# Substitutions in an antibody against a bacterial glycogen-binding domain protein

The target is a bacterial protein containing an AMP-activated protein kinase glycogen-binding domain; the sequence used may cover just one domain.

Target sequence: MSSCLLWDVLKDRYIPYEVVGKDPETGKLIVRFTFDRPSATTVHLAGQFNNWTAPPSQGTPGTDNVPIEMKKDPKTGYWTVEWKIKPGRWQYKYVIDGGVVWSEDQANPLKENDGFGGYNSVAILSE

Starting antibody Fv: VH: EVQLVESGGGLVQPGGSLRLSCATSGFVDDDYESSWVRQPPGKALEWLGFIRDEERKGTTEYSASVKGRFSISRDNSQSILYLQMNTLRAEDSATYYCARYVHGPGGRMYWGQGTSVTVSS VL: DIVMTQSPSSLAVSAGEKVTMSCKSSQSLRQSDNTNNLLAWYQQKPGQSPKLLIYWGSMKTSGVPDRFTGSGSGTDFTLTINGVQAEDLAVYYCKQTKSPWTFGGGTKLELK

Folding the sequences together gives this model.
């Protein structure tokens, strides 16, 4: 038990989301999201902060309501994005392969009933 | 084209059992949350229960009206959702629908056309 | 279980009129973070399966006309159709999705 748990912690650590900076002009936080789905071809982040905008929707350019595309690190297989989000409590999901699958963040223990038998993940963003 | 087609309805005596099937087709993945809903003739919709996807270990929930008598299962390899109905009563007479929600903004709820169950002595 | 009460049970209106219908729950339907309400509205046209119109109290699903608006919070919710059209003839159901899920009794919309 304990040696297996230690090995897993040392091997596959990542933080599902973290505040990595602040935009002094707008007051928005710069937030890094990390998602472990190496088999995915594309991943987008969708949540209350972008009105759940994701493919196939292209949203409204020039507003917050745009798709948030993530990038895959070829070494780790982790998908990441840095995005500017106001402080607050925000529900979100990951959108895999252009909307084929919508996934909660399994690395994030905070979640809300999504009203469809599943959950939305919750990010608490503060300075 | 996405479809859900219910089958297995019919006439059954009180106390009897019946298994309904919901064949699904046209989904990219058949591992979605799925529900059974019924509607007696001329009456309101009644949710019966759902089964969650495999990421959530296929857990089920049921309405109080059917808990202990009905069970939901699925076979994703054959794209079939089941409703096993036991200890049937006259008040279980209804059209039975299966329904599936594909999550996300602008998400879609797909319904079958229903299968009729009549419980009569 | 959470009891959902819809009113009126039926109404008849002329095309172009504004319609409101009520859905009340026996318990608050807010998520624990008080941002979304676990309340959905369904439309069922004669001889058809139900169709999800609105989720989380006010979010429209894809393809729902602008004339439909969901509003309210907590225990009191309203579906509004601003400028009713002939294709809106249906029974409208609210459903709470907190757990276990329950539908309201429905509001039948008829056109004169």
């Amino acid at each position: 038990m304990s040696s297996c748990l230690l090995w897993d912690v040392l091997k596959d650590r990542y933080i599902p989301y973290e505040v990595v900076g602040k935009d002094p002009e707008t007051g928005k936080l710069i937030v890094r999201f990390t998602f472990d789905r190496p088999s995915a071809t594309t991943v987008h982040l969708a949540g209350q902060f972008n009105n759940w905008t994701a493919p196939p929707s292209q949203g409204t350019p020039g507003t917050d309501n745009v798709p948030i595309e993530m990038k895959k690190d070829p070494k780790t297989g982790y998908w990441t994005v840095e995005w500017k989000i106001k402080p607050g409590r925000w529900q979100y999901k990951y959108v895999i392969d252009g909307g084929v699958v919508w996934s909660e963040d399994q690395a994030n223990p905070l979640k809300e009933n999504d009203g469809f038998g599943g959950y939305n993940s919750v990010a608490i963003l503060s300075e | 084209e996405v479809q859900l087609v219910e089958s297995g309805g019919g006439l059954v005596q009180p106390g009897g059992s019946l298994r309904l099937s919901c064949a699904t087709s046209g989904f990219v993945d058949d591992d979605y949350e799925s529900s059974w809903v019924r509607q007696p003739p001329g009456k309101a919709l009644e949710w019966l229960g759902f089964i969650r996807d495999e990421e959530r270990k296929g857990t089920t929930e049921y309405s109080a009206s059917v808990k202990g008598r009905f069970s939901i299962s699925r076979d994703n390899s054959q794209s079939i959702l089941y409703l096993q109905m036991n200890t049937l009563r006259a008040e279980d007479s209804a059209t039975y629908y299966c329904a599936r929600y594909v999550h996300g903004p602008g998400g879609r709820m797909y319904w079958g056309q229903g299968t009729s169950v009549t419980v009569s002595s | 279980d959470i009891v959902m009460t819809q009113s009126p049970s039926s109404l008849a209106v002329s095309a172009g009129e504004k319609v409101t219908m009520s859905c009340k729950s026996s318990q608050s339907l807010r998520q624990s973070d008080n941002t979304n309400n676990l309340l959905a509205w369904y439309q069922q046209k004669p001889g058809q399966s139900p169709k999800l119109l609105i989720y989380w109290g006010s979010m429209k699903t894809s393809g729902v006309p602008d004339r439909f608006t969901g509003s309210g919070s907590g225990t009191d919710f309203t579906l509004t159709i601003n400028g009713v059209q002939a294709e809106d003839l249906a029974v409208y159901y609210c459903k709470q999705t907190k757990s276990p899920w329950t539908f309201g009794g429905g509001t039948k919309l008829e056109l004169k």

The site spans several target strands, carrying Gln91, Trp102 and Glu112, and neighboring loops, notably Asp114 through Gly118 with Phe116 at its center. Numbering runs sequentially along each chain rather than following an antibody scheme. All structures and binding changes here are computed, not measured. Each variant is compared with the parent sequence, the best design so far.

## Light-chain Leu38 to Phe

Leu38, in CDR-L1, rests against target Asn113. The variant is predicted to lose much of its affinity. Phe still touches Asn113, but the backbone of light-chain Lys98 loses its hydrogen bond to that residue, suggesting that the ring disturbs a snug fit.

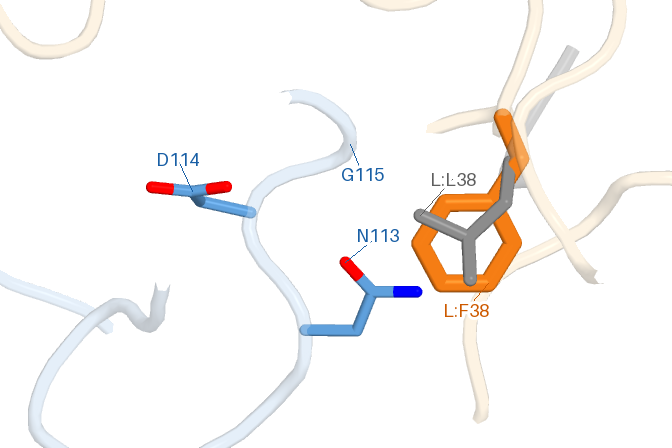
Light-chain Leu38 to Phe beside target Asn113 and Gly115, with the old side chain gray, the new orange and the target blue. Dashes in these pictures mark polar contacts in a single prediction; the text counts only contacts that most of the models share.

## Light-chain Gln31 to His, Ser32 to Thr and Thr97 to Ile

Gln31 hydrogen-bonds to target Gln91 and Asn113, Ser32 to Glu112, and the Thr97 backbone to Asn113. The modelled grip is far looser than before. No reliable pose emerges, so damage to this polar network is only a plausible explanation.

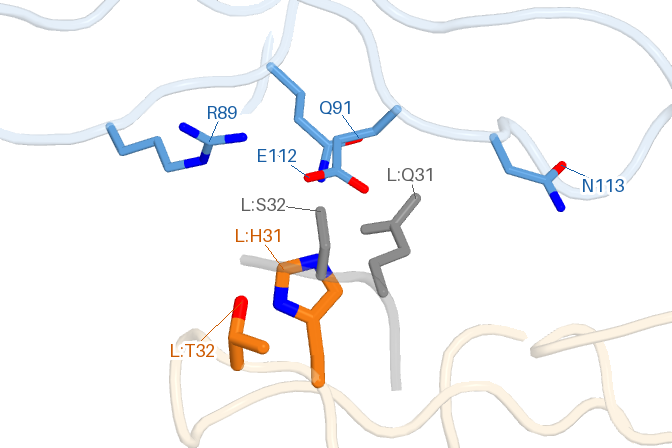
Light-chain Gln31 to His and Ser32 to Thr, laid onto the parent pose near target Gln91, Glu112 and Asn113.

## Heavy-chain Gly104 to Leu; light-chain Ser32 to Ile and Leu38 to Phe

Gly104 grazes target Trp102, while Ser32 and Leu38 meet target Glu112 and Asn113. The result is a far looser predicted binder. Leu104 reaches target Phe116 and Phe38 stays against Asn113, but Ile32, lacking a hydroxyl, loses the Glu112 bond. Since Phe38 is costly alone, the other substitutions cannot be judged.

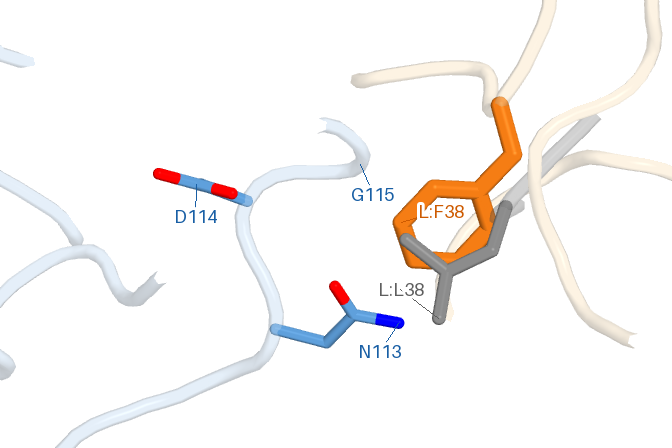
Light-chain Leu38 to Phe near target Asn113, Asp114 and Gly115.

## Heavy-chain His103 to Asp; light-chain Gln31 to Ser and Leu38 to Phe

His103 lies against target Trp102, and both light-chain residues touch target Asn113. Affinity is expected to fall sharply. Without a dependable pose, contacts cannot explain the loss, although Phe38 is again a suspect.

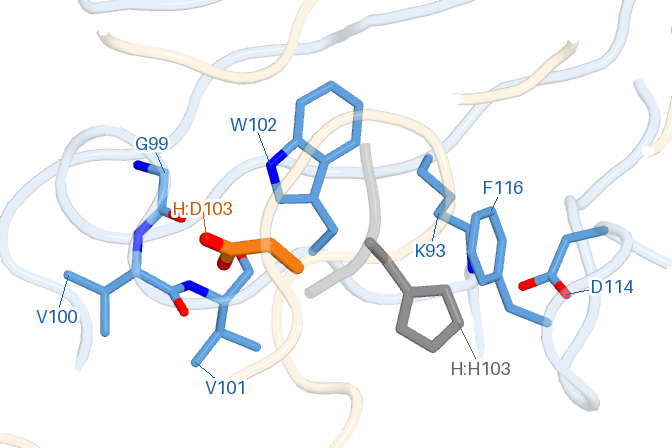
Heavy-chain His103 to Asp near target Lys93, Val100 and Trp102.

## Heavy-chain Pro105 to Met; light-chain Ser32 to Ala and Trp56 to Val

Pro105 sits against target Trp52 and Trp102, and Ser32 bonds to target Glu112. Trp56 touches target Trp52 and hydrogen-bonds to the Asp114 backbone. The computed grip is much looser. The pose is uncertain, but neither Ala nor Val can supply the side-chain hydrogen bond it replaces.

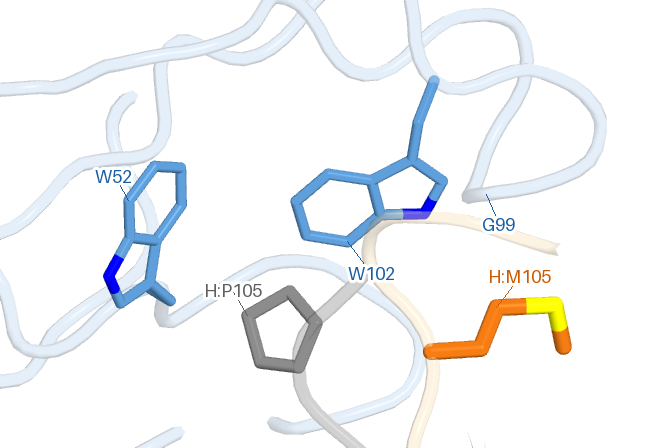
Heavy-chain Pro105 to Met, laid onto the parent pose beside target Trp52 and Trp102.

## Heavy-chain Arg52 to Ser and Arg56 to Tyr; light-chain Ser32 to Gly

Arg52 hydrogen-bonds to the target Gly117 backbone, Arg56 forms a salt bridge with target Glu104, and Ser32 bonds to Glu112. This variant is predicted to bind far more loosely. Removing these polar anchors together may be responsible, though no trustworthy pose confirms it.

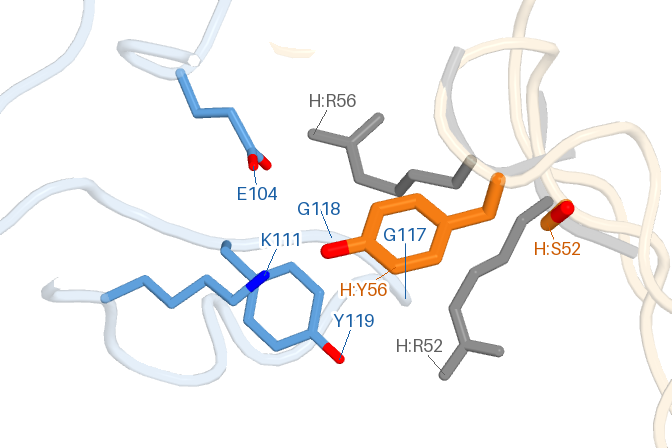
Heavy-chain Arg52 to Ser and Arg56 to Tyr, laid onto the parent pose near target Glu104 and Gly117.

## Heavy-chain Gly104 to Asn

Gly104, in CDR-H3, only brushes target Trp102. The variant is expected to keep about the same affinity, and the parent sequence stays. Asn104 contacts target Phe116 while light-chain Leu52 loses it, perhaps an even trade.

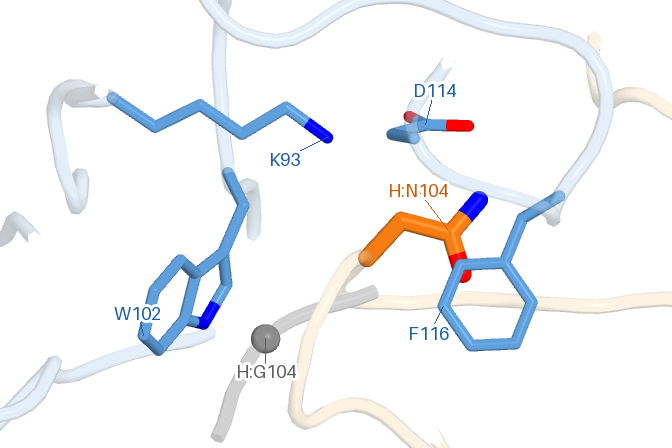
Heavy-chain Gly104 to Asn near target Trp102 and Phe116.

## Heavy-chain Tyr32 to Phe and Pro105 to Glu; light-chain Tyr55 to Ile

Tyr32 has no steady contact, Pro105 meets target Trp52 and Trp102, and framework Tyr55 touches target Phe116. The predicted grip loosens. Phe32 stays unengaged and Ile55 retains Phe116, but Glu105 exchanges the tryptophan contacts for a backbone hydrogen bond with target Gly99. A carboxylate probably suits that aromatic surface less than proline does, though its effect is not isolated.

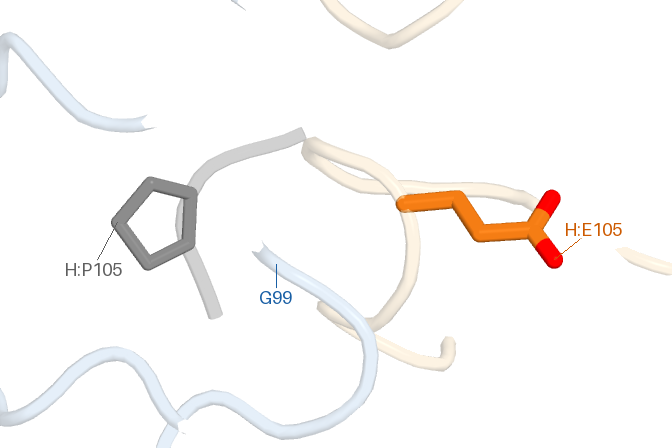
Heavy-chain Pro105 to Glu near target Gly99, with the parent laid onto the new pose.

## Heavy-chain Tyr101 to Asn

Tyr101, in CDR-H3, leans on target Phe116. The resulting antibody is a tighter predicted binder and becomes the parent sequence. Asn101 keeps the contact, and heavy-chain Pro105 trades target Trp52 for Phe116. The smaller side chain may let CDR-H3 settle more closely around that ring.

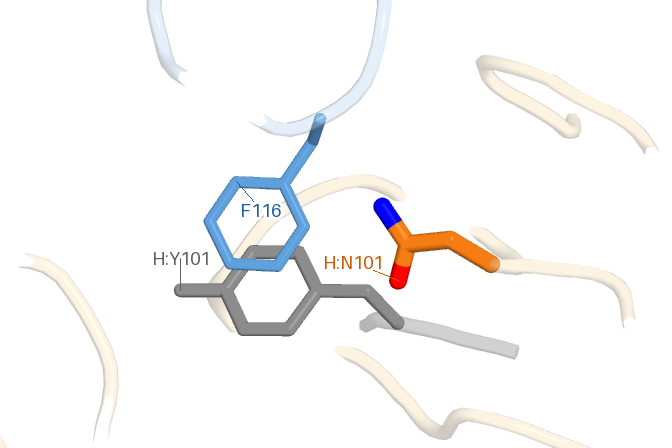
Heavy-chain Tyr101 to Asn beside target Phe116.

## Light-chain Leu38 to Phe, with heavy-chain Asn101 in place

Leu38 still contacts target Asn113. The variant is computed to lose affinity. Phe38 additionally reaches target Gly115, but light-chain Ser32 loses a backbone bond to target Glu112, and light-chain Asp33 loses packing against target Arg89. Once more, added bulk appears to unsettle neighboring contacts.

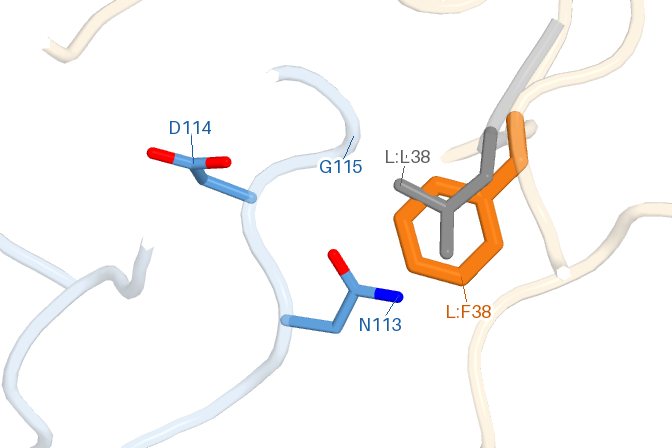
Light-chain Leu38 to Phe alongside target Asn113, Asp114 and Gly115.

## Heavy-chain Pro105 to Trp; light-chain Trp56 to Tyr and Trp101 to Met

Pro105 now touches target Lys93, Trp102 and Phe116. Trp56 meets target Trp52, Asp114 and Asn120, while Trp101 lies against Phe116. The modelled grip is far weaker. No clear pose is found; reshaping so much packing at once may spoil the fit.

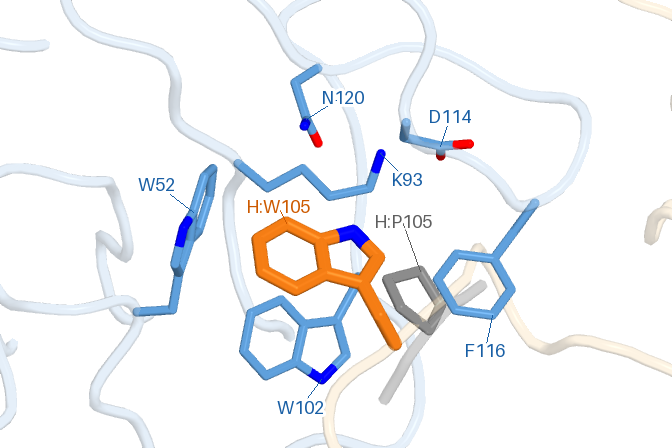
Heavy-chain Pro105 to Trp near target Trp52, Trp102 and Phe116.

## Heavy-chain Tyr32 to Asn and Arg52 to Tyr; light-chain Tyr55 to Arg

In this parent sequence, Tyr32 hydrogen-bonds to target Lys93 and Trp102 and lies along the Phe116 loop. Arg52 bonds to target Gly117, and Tyr55 touches Phe116. The combination gives a looser predicted binder. Asn32 disengages, Tyr52 touches Gly117 without the hydrogen bond, and Arg55 retains Phe116. The lost heavy-chain interactions are a likely cause.

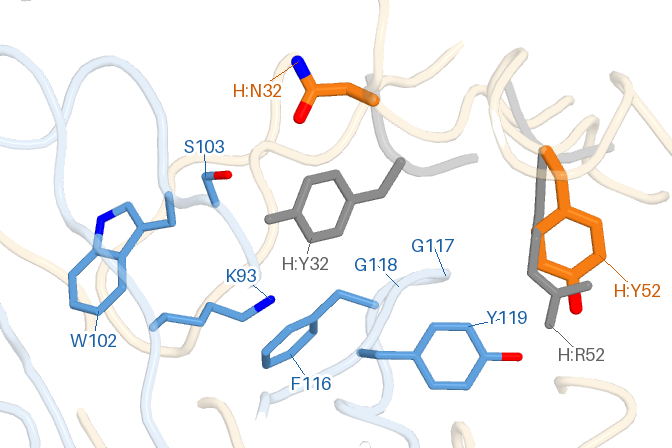
Heavy-chain Tyr32 to Asn and Arg52 to Tyr near target Lys93, Trp102 and Gly117.

## Light-chain Pro100 to Leu

Pro100, in CDR-L3, makes no lasting target contact. Predicted affinity is essentially unchanged, and the substitution is not kept. Leu also stays clear of the target, which probably explains the tolerance.

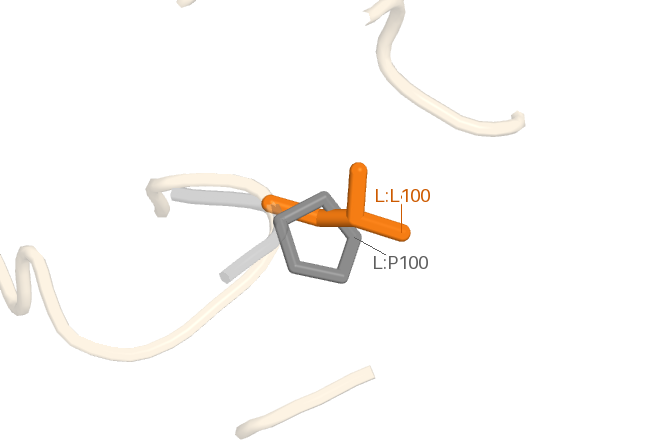
Light-chain Pro100 to Leu, with no target residue close enough to draw.

## Heavy-chain Glu55 to Ile, Val102 to Met and His103 to Asp

Glu55 skims target Gln106, Val102 has no steady contact, and His103 runs along target Val100 through Trp102. The computed grip is tighter, and all three substitutions enter the parent sequence.

Ile55 settles against Gln106, and Met102 takes over contact with target Phe116 from heavy-chain Asn101 and Pro105. Asp103 hydrogen-bonds to the target Trp102 backbone and, through its own backbone, to Lys93. Better nonpolar packing may contribute, but credit cannot be divided. Asp103 also appeared in an earlier losing combination, showing how little such a loss says about each member.

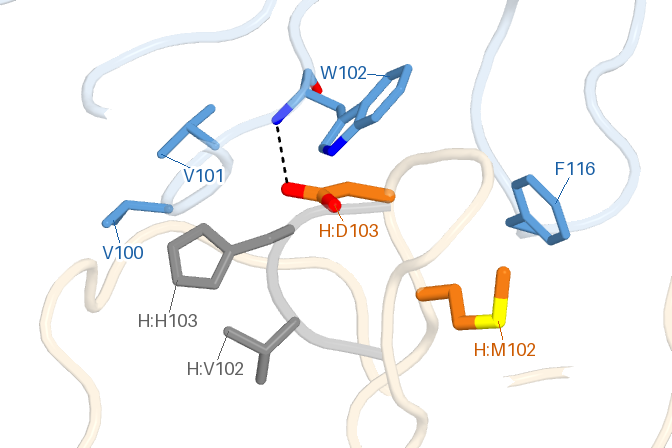
Heavy-chain His103 to Asp and Val102 to Met near target Trp102 and Phe116, with the parent laid onto the new pose.

## Heavy-chain Gly104 to Asp

Gly104 lightly touches target Lys93, Trp102 and Phe116. A large loss of affinity is predicted. Asp104 presses against Trp102, but heavy-chain Met102 loses Phe116, and heavy-chain Asp103 loses its Trp102 bond and nears the like-charged target Asp114. Since Asn was tolerated here, albeit in an earlier parent, charge may matter more than size.

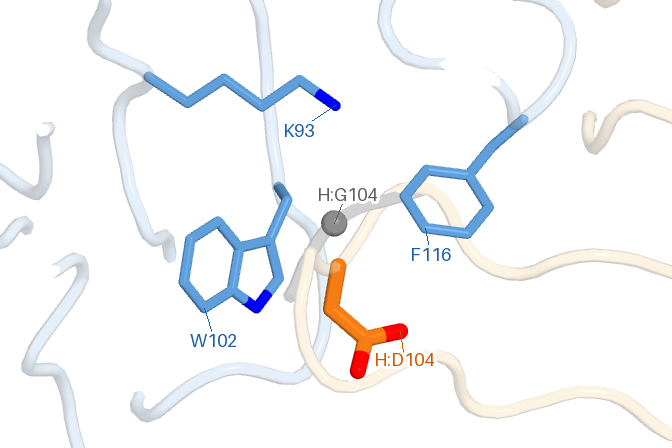
Heavy-chain Gly104 to Asp near target Lys93, Trp102 and Phe116.

## Heavy-chain Asp31 to Glu, Asp53 to Asn and Arg56 to Glu

Neither aspartate contacts the target steadily; Arg56 pairs with target Glu104 and touches Tyr119. The predicted grip tightens, and these substitutions are carried forward.

The longer Glu31 forms a salt bridge with target Arg37 and touches Val101, while Asn53 only grazes Glu104. Glu56 retains Tyr119 and pairs with target Lys111, despite lying near the negative Glu104. The new salt bridges plausibly outweigh that repulsion, though no substitution is tested alone.

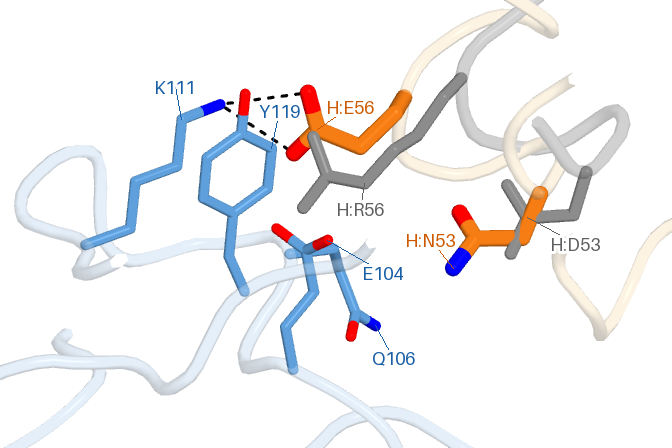
Heavy-chain Arg56 to Glu and Asp53 to Asn near target Glu104, Lys111 and Tyr119.

## The resulting design and what the target wants

The best design carries heavy-chain Glu31, Asn53, Ile55, Glu56, Asn101, Met102 and Asp103 with the original light chain. Its interface is confidently modelled, and its predicted binding is far stronger than the starting antibody's.

Final sequence: VH: EVQLVESGGGLVQPGGSLRLSCATSGFVDDEYESSWVRQPPGKALEWLGFIRNEIEKGTTEYSASVKGRFSISRDNSQSILYLQMNTLRAEDSATYYCARNMDGPGGRMYWGQGTSVTVSS VL: DIVMTQSPSSLAVSAGEKVTMSCKSSQSLRQSDNTNNLLAWYQQKPGQSPKLLIYWGSMKTSGVPDRFTGSGSGTDFTLTINGVQAEDLAVYYCKQTKSPWTFGGGTKLELK

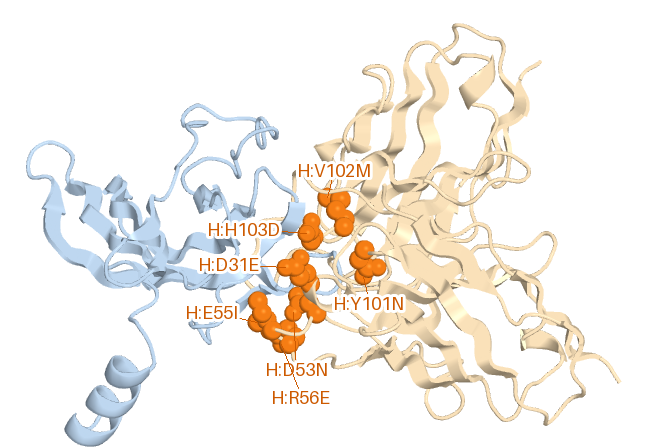
The whole final complex, with the target pale blue, the antibody pale orange and substituted side chains as orange spheres.

The predictions favor surrounding target Phe116 with nonpolar and aromatic side chains: heavy-chain Met102 and light-chain Tyr55, Trp56 and Trp101. Heavy-chain position 101 does better with compact Asn than with Tyr; it ends up hydrogen-bonding to that loop's backbone, as does heavy-chain Arg52. Nearby, heavy-chain Pro105 suits target Trp52 and Trp102.

Toward the edges, the favored combinations place heavy-chain glutamates opposite target Arg37 and Lys111, and Ile55 against target Gln106. They preserve the polar light-chain Gln31, Ser32 and Thr97 along target Gln91, Glu112 and Asn113.

The predictions argue most directly against bulky Phe at light-chain position 38 and against Asp at heavy-chain position 104 beside Asp103. They also discourage stripping several hydrogen bonds or aromatic contacts at once.